Scientist: The target is a DUF892 family protein: MPGDAMFQRDYIERLIEECARVLSRALELRRGRQLEPALNQVRQAEEELIGPLRRVLERLEPSSAVEVAGAAQLDRVRMYAALLGEEGLIYHAMQNSASAFLCCRRSLELYAALSLARVQLDQAELEQIHVLMGSLDLSELDERYAQELRRLTTGGRGGSR

The starting nanobody, numbered sequentially, is: QVQLVESGGGLVQAGGSLRLSCAASGAGSNMAFVTWFRQAPGKEREFVAAVFSDDGSTTYLPSVKGRFTISRDNAKNTVYLQMSSLKPEDTAVYYCGGITEEEYRRRRNKFYWGQGTQVTVSS

Co-folded model of the target and the binder:
Amino acid sequence: MPGDAMFQRDYIERLIEECARVLSRALELRRGRQLEPALNQVRQAEEELIGPLRRVLERLEPSSAVEVAGAAQLDRVRMYAALLGEEGLIYHAMQNSASAFLCCRRSLELYAALSLARVQLDQAELEQIHVLMGSLDLSELDERYAQELRRLTTGGRGGSR
Amino acid sequence: QVQLVESGGGLVQAGGSLRLSCAASGAGSNMAFVTWFRQAPGKEREFVAAVFSDDGSTTYLPSVKGRFTISRDNAKNTVYLQMSSLKPEDTAVYYCGGITEEEYRRRRNKFYWGQGTQVTVSS
């Protein structure tokens, strides 16, 4: 039945949309310095989005994580990268440097791997990448990912190329 | 070289049971974790279950939780997926995969895949 494939896709799309609303709210809470509520919402959204797959994806090399997720799951990985990035920024604001580093690094690694897999990142994602790159030293990443992140953030309208 | 080989697939009636095996072999084939995925025709590869060697924990796709059990036999270097109360929607090629303990410790995270085993559940 066509409905089975359509139903599965509709569920994932709704889940991603819900996570996007949570991400926006968490950003507002962080800017308003309500850090514990922001963190709780982001972590809950991550669990709902990725759940049982999270532990597998955390253990995979970033390019393998994108490969394992597959084409129809790439938007799920994009949303997960965004949530991890926000989690890292929340931990940074909480002065939890260890957790902030781990979350920010993983977010950047996933974004780089997505870009290397030819996923077109949108403006909001590129803006988040720029912020996250300011919170750690790119030498902490495998050079192929660091190089891709530099490429993504040095292009611009009429810039010096 | 590390190899993963699945077995145990077949044709079964709805409500029936099957046990899949994922045997790891080769030098350095101790797995840090083993994961089962499945792929039905025309659908995306879907996570099913994982078992982790560091703490013995397991995790499951919600739709199979309570029906499927993943387990590990360290002496045989083999992971099992016991599938019960099978439904037609469980019909798929089942793949095992994972990373070795050596790859995990070295942060290389090379993911190894088996070739897959077909499971067909008739209504």

Colleague: All structures and binding effects here are computed rather than measured, and the predictions may be mistaken.

Scientist: What does F33G/D54K do? The binder's F33, in CDR1, rests against target V56 and R59, and its D54, in CDR2, forms a salt bridge with R59.

Colleague: The predicted effect is strongly negative, with no reliable binding pose. Glycine removes a packing surface and lysine brings positive charge toward R59, so either swap could be responsible.

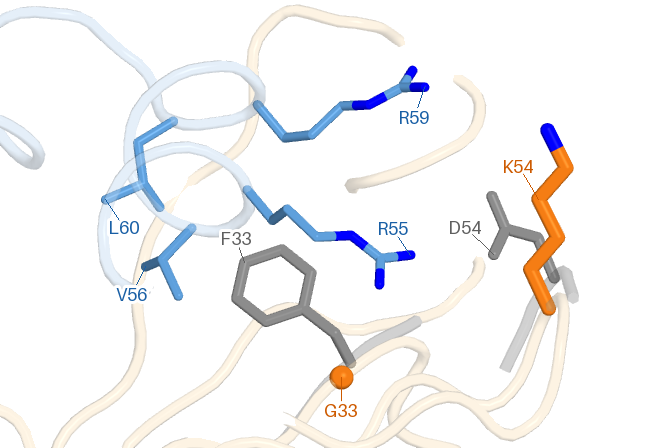
F33G/D54K near target R55, V56, R59 and L60, with old side chains gray, new ones orange and target residues blue. Dashes in these pictures mark polar contacts in a single prediction; only those that persist from model to model count as bonds in the text.

Scientist: And F52N? This CDR2 phenylalanine lies against target R55, V56 and R59.

Colleague: It is expected to hurt badly, and the binder's placement becomes uncertain. A broad ring can cover valine and the hydrocarbon stems of arginines, which a small polar amide probably cannot.

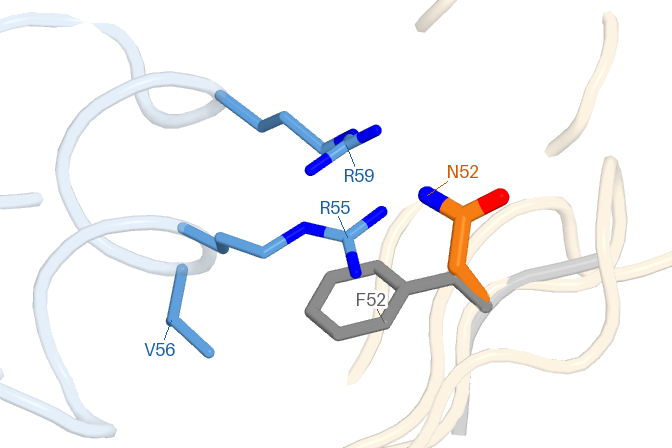
F52N laid onto the earlier pose, beside target R55, V56 and R59.

Scientist: What about F33E/N109W? F33 contacts target V56 and R59. In CDR3, N109 hydrogen-bonds to the target backbone at R59 and touches L60 and E61.

Colleague: The calculation strongly disfavors the pair and settles on no clear complex. Glutamate may be costly to bury against V56, or tryptophan may crowd the target loop.

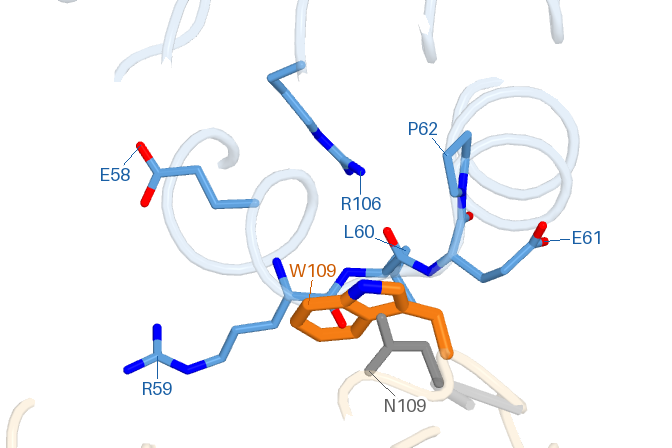
N109W laid onto the earlier pose, near target R59, L60 and E61.

Scientist: How does D54N fare, given that aspartate's salt bridge to target R59?

Colleague: The predicted effect is about neutral, so the template, our best design so far, stays the same. N54 hydrogen-bonds to R59, while the binder's N109 trades contact with target L60 for S64. A neutral acceptor apparently serves as well as a charge here.

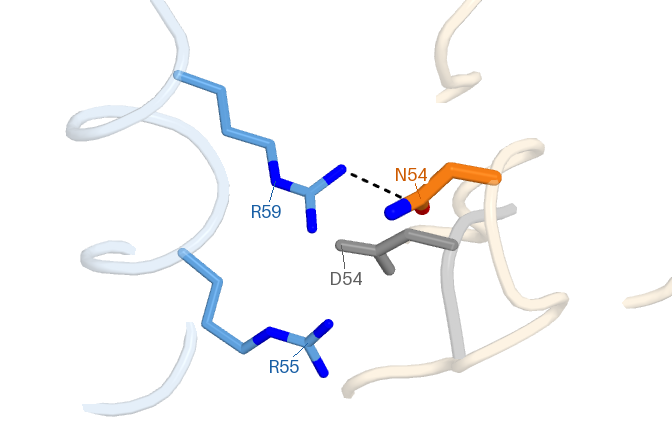
D54N beside target R55 and R59.

Scientist: Take T59G/N109I. The binder's T59, in CDR2, sits against target P52, and N109 meets the stretch from R59 to E61.

Colleague: This design is expected to hurt, and it has no dependable pose. Glycine gives up the side chain against P52, and isoleucine's side chain cannot hydrogen-bond. Either loss could matter.

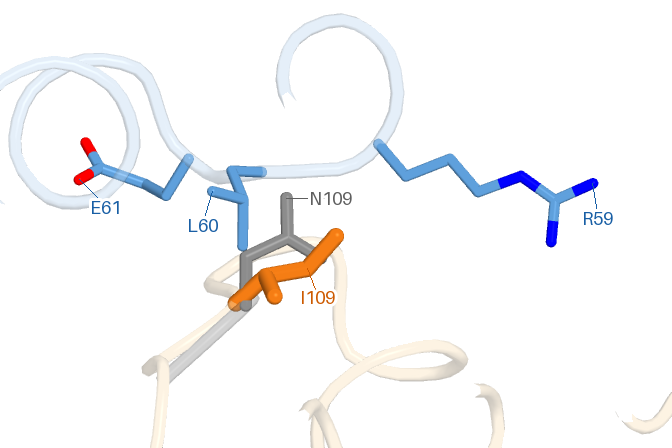
N109I near target R59, L60 and E61.

Scientist: What happens with F111H, where the CDR3 phenylalanine contacts target L60 and V68?

Colleague: Its predicted effect is sharply negative, leaving the binding geometry unresolved. Histidine keeps a ring, but a smaller, more polar one that probably suits these greasy residues poorly.

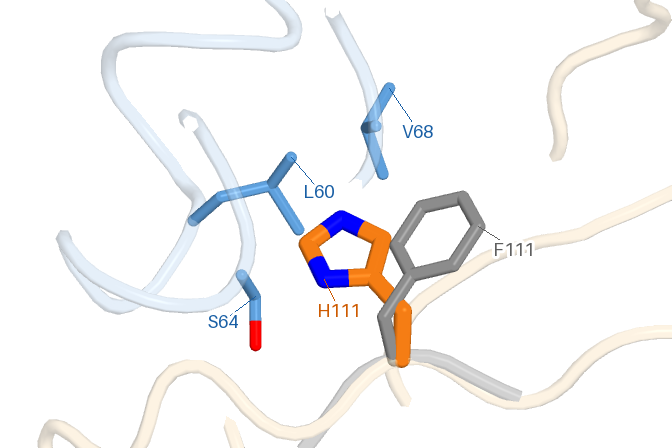
F111H laid onto the earlier pose, near target L60, S64 and V68.

Scientist: And F111Q, at that same contact with L60 and V68?

Colleague: That is heavily disfavored by the calculation, again without a trustworthy pose. Together with histidine, it suggests this patch needs a large, mostly nonpolar face.

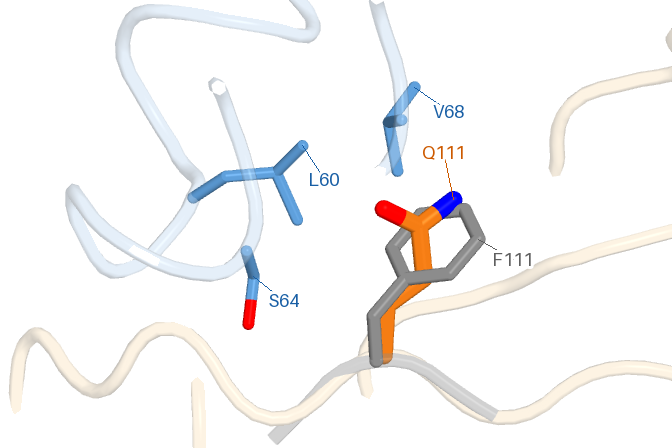
F111Q laid onto the earlier pose, near target L60, S64 and V68.

Scientist: What does F52E do, replacing the ring that covers target R55, V56 and R59?

Colleague: The predicted effect is negative, though less severe than with asparagine, and no convincing pose emerges. An acid could pair with the arginines, but that apparently cannot make up for the lost packing.

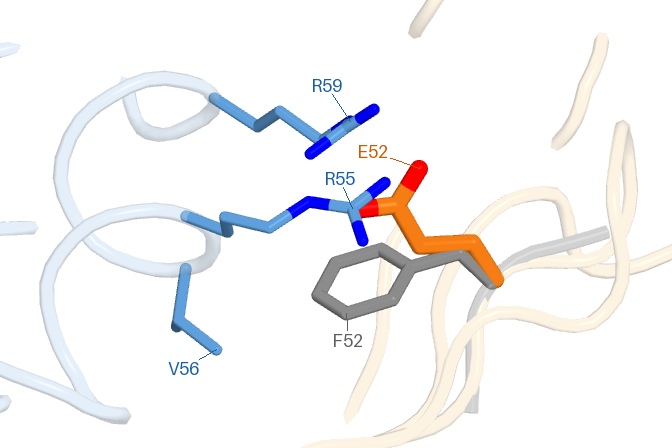
F52E laid onto the earlier pose, beside target R55, V56 and R59.

Scientist: Consider D55N/T59R/Y104F. The binder's D55, in CDR2, forms a salt bridge with target R55, its T59 touches P52, and its Y104, in CDR3, leans on R59.

Colleague: Together they are expected to hurt greatly, and the complex is poorly defined. Removing an acid and adding an arginine may clash electrostatically with this basic helix, but the swaps, including the loss of tyrosine's hydroxyl, cannot be separated.

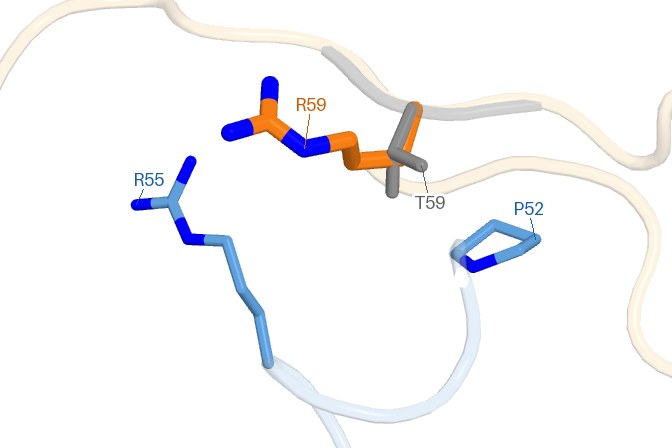
T59R laid onto the earlier pose, near target P52 and R55.

Scientist: How about F52R, in place of the ring against target R55, V56 and R59?

Colleague: The calculation strongly disfavors it and cannot place the binder with confidence. Charge repulsion may contribute, but neutral, acidic and basic replacements all lose ground, so the missing aromatic surface is the likely common cause.

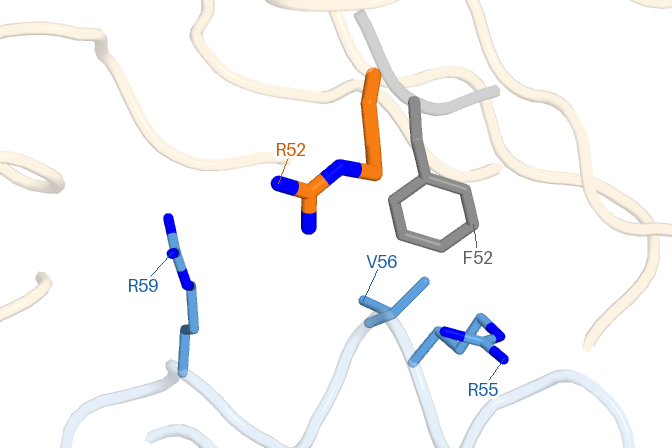
F52R beside target R55, V56 and R59.

Scientist: What about R107S? This CDR3 arginine has no persistent contact with the target.

Colleague: The predicted effect is positive, and this becomes the template. S107 only grazes target E61, D142 and R144, so the contacts explain little. Shedding a long, charged side chain near R144 may ease the approach.

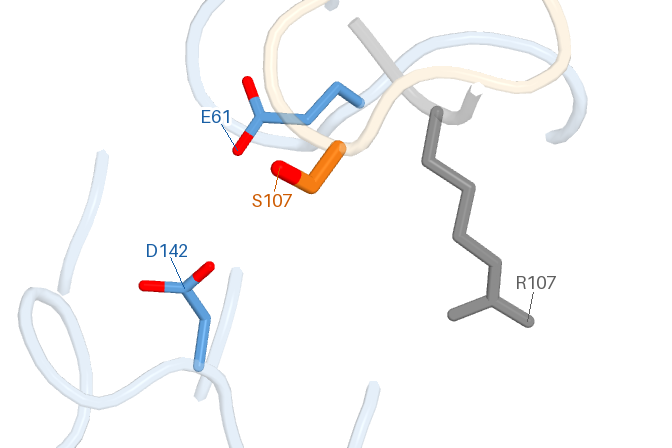
R107S near target E61 and D142, with the old binder laid onto the new pose.

Scientist: And F33I/N109Q? In this template, F33 contacts target V56, R59 and L60. N109 lies against E61 and hydrogen-bonds to its backbone and to S64.

Colleague: The calculation favors the pair, and both swaps carry forward. Q109 keeps those interactions, while I33 touches only R59. The binder's T35 and F47 now reach target V56, and its T58 backbone hydrogen-bonds to R55. Binder E44 loses contact with A72, and D55 loses its salt bridge to R55. The binder may sit more snugly on the helix, though neither swap can be credited alone.

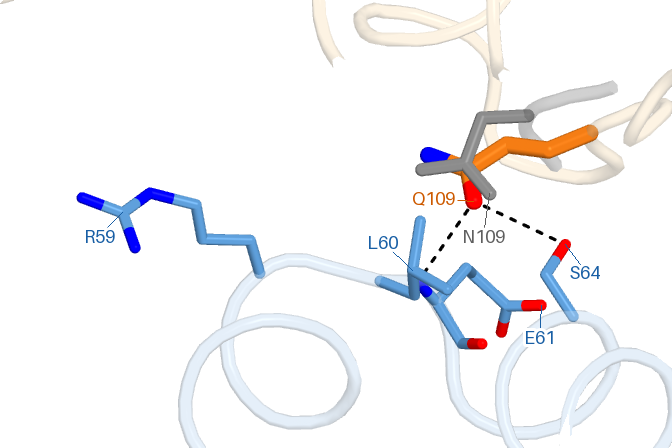
N109Q near target R59, L60, E61 and S64.

Scientist: What does S107T do, where serine just brushes target E61, D142 and R144?

Colleague: It is expected to make little difference, and the template keeps serine. Threonine makes the same glancing contacts, while Q109's backbone loses a hydrogen bond to target S64. This edge position seems to have room for an extra methyl but no use for it.

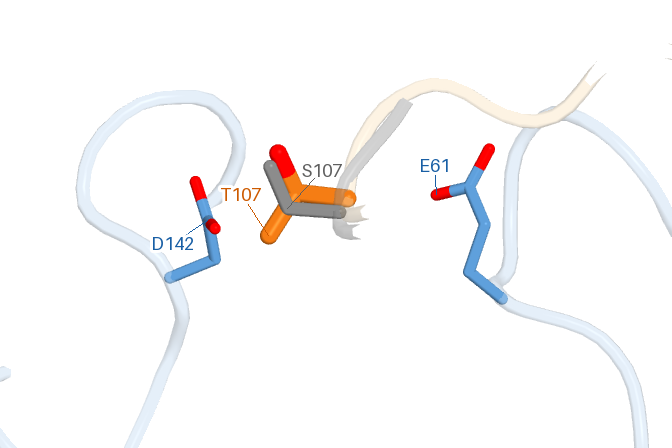
S107T near target E61 and D142.

Scientist: Take I99V/R106S/F111Y, all in CDR3. I99 contacts target L60, the binder's R106 has no lasting partner, and F111 covers L60 and V68.

Colleague: The combination is expected to help and becomes the template. Y111 still covers L60 and V68, V99 makes only faint contact with L60, and S106 skims E61. The binder's R108 also no longer sits close to target R144. Less repulsion is a plausible reason, with tyrosine preserving the aromatic face, but no swap is isolated.

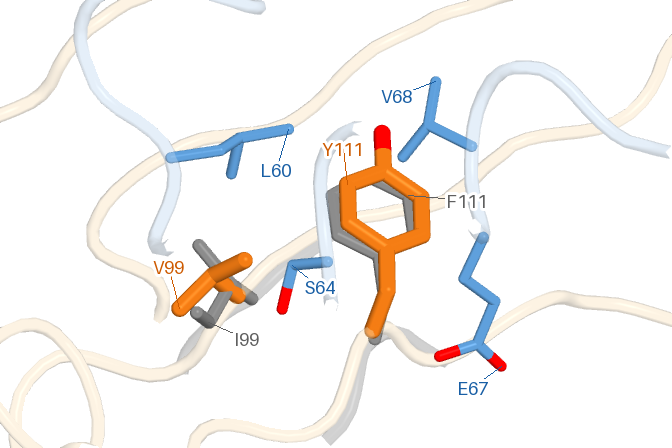
F111Y and I99V near target L60, S64, E67 and V68.

Scientist: How does D55Y/S107R/Y111Q fare? The binder's D55 now pairs with target R59, S107 lightly touches E61, D142 and R144, and Y111 rests on L60 and V68.

Colleague: The predicted effect is strongly negative. Y55 finds no stable partner, and Q111 contacts target S64, E67 and V68 but not L60, which Q109 now touches. R107 gains a salt bridge with D142, yet R108 is again near R144, and the binder's T35 and F47 lose V56. The new bridge apparently cannot offset these losses. The earlier F111Q result makes the ring's removal a suspect, though all the swaps may contribute.

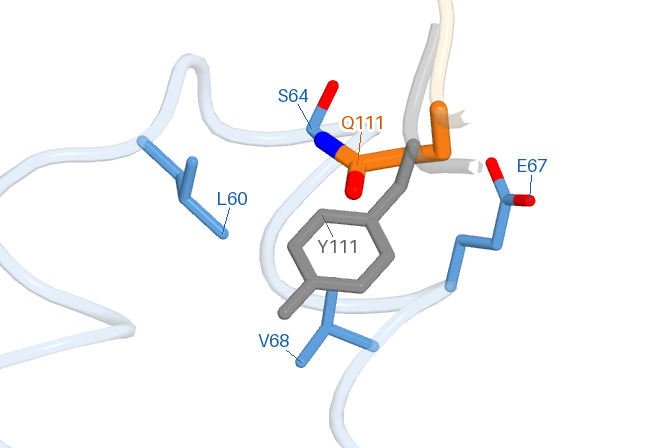
Y111Q near target L60, S64, E67 and V68.

Scientist: And T35K/Y104K/Q109Y? In CDR1, T35 touches target V56. Y104 leans on R59, and Q109 contacts E61 and hydrogen-bonds to its backbone and to S64.

Colleague: This design is heavily disfavored by the calculation, with no credible pose. The lysines would put positive charge beside V56 and R59, and tyrosine may not reproduce the amide's hydrogen bonds. Any of these could be the cause.

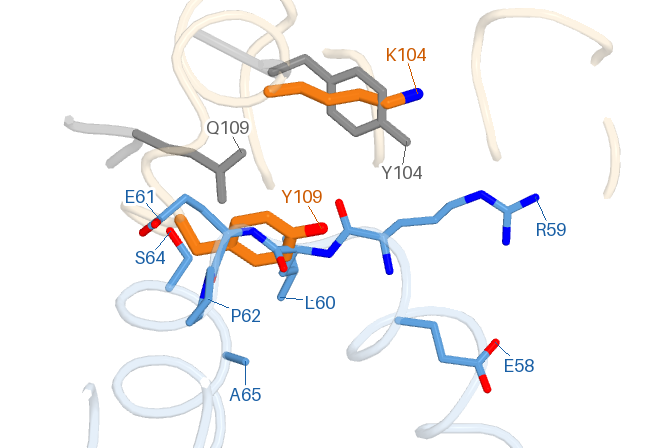
Q109Y and Y104K laid onto the earlier pose, near target R59, L60, E61 and S64.

Scientist: Which design is best overall?

Colleague: The template carrying F33I/I99V/R106S/R107S/N109Q/Y111 in place of F111. It has a confidently modelled interface and is strongly favored over the start. Its sequence is: QVQLVESGGGLVQAGGSLRLSCAASGAGSNMAIVTWFRQAPGKEREFVAAVFSDDGSTTYLPSVKGRFTISRDNAKNTVYLQMSSLKPEDTAVYYCGGVTEEEYRSSRQKYYWGQGTQVTVSS

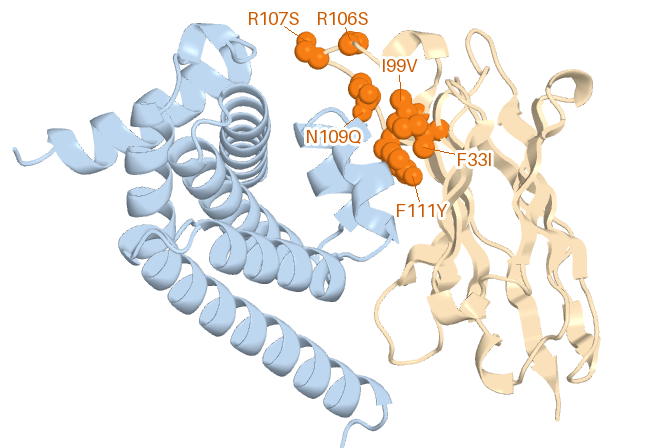
The whole final complex, with the target pale blue, the binder pale orange and side chains that differ from the start as orange spheres.

Scientist: So what does this target want from a binder?

Colleague: The predictions favor aromatic cover in two places: binder F52 over target R55, V56 and R59, and phenylalanine or tyrosine at binder position 111 over L60 and V68. Framework residues F37 and F47 extend the modelled packing across P52, L53, V56 and V68, although no swap probes them.

Around that core, the favored design surrounds target R59 with I33 and Y104 for packing and D54 and D55 for salt bridges, with asparagine about as good at 54. Its T35 meets V56, its T59 meets P52 and R55, and an amide at 109 hydrogen-bonds to the E61 backbone and S64. At the binder's edge, the predictions favor a small, neutral residue at 107, and serine at 106 accompanies a gain.

They argue against replacing the key rings with small polar or charged side chains. More tentatively, since the evidence comes mostly from combined swaps, they also disfavor adding positive charge near the target's arginines, cutting packing residues down to glycine, and putting bulky or greasy side chains at 109.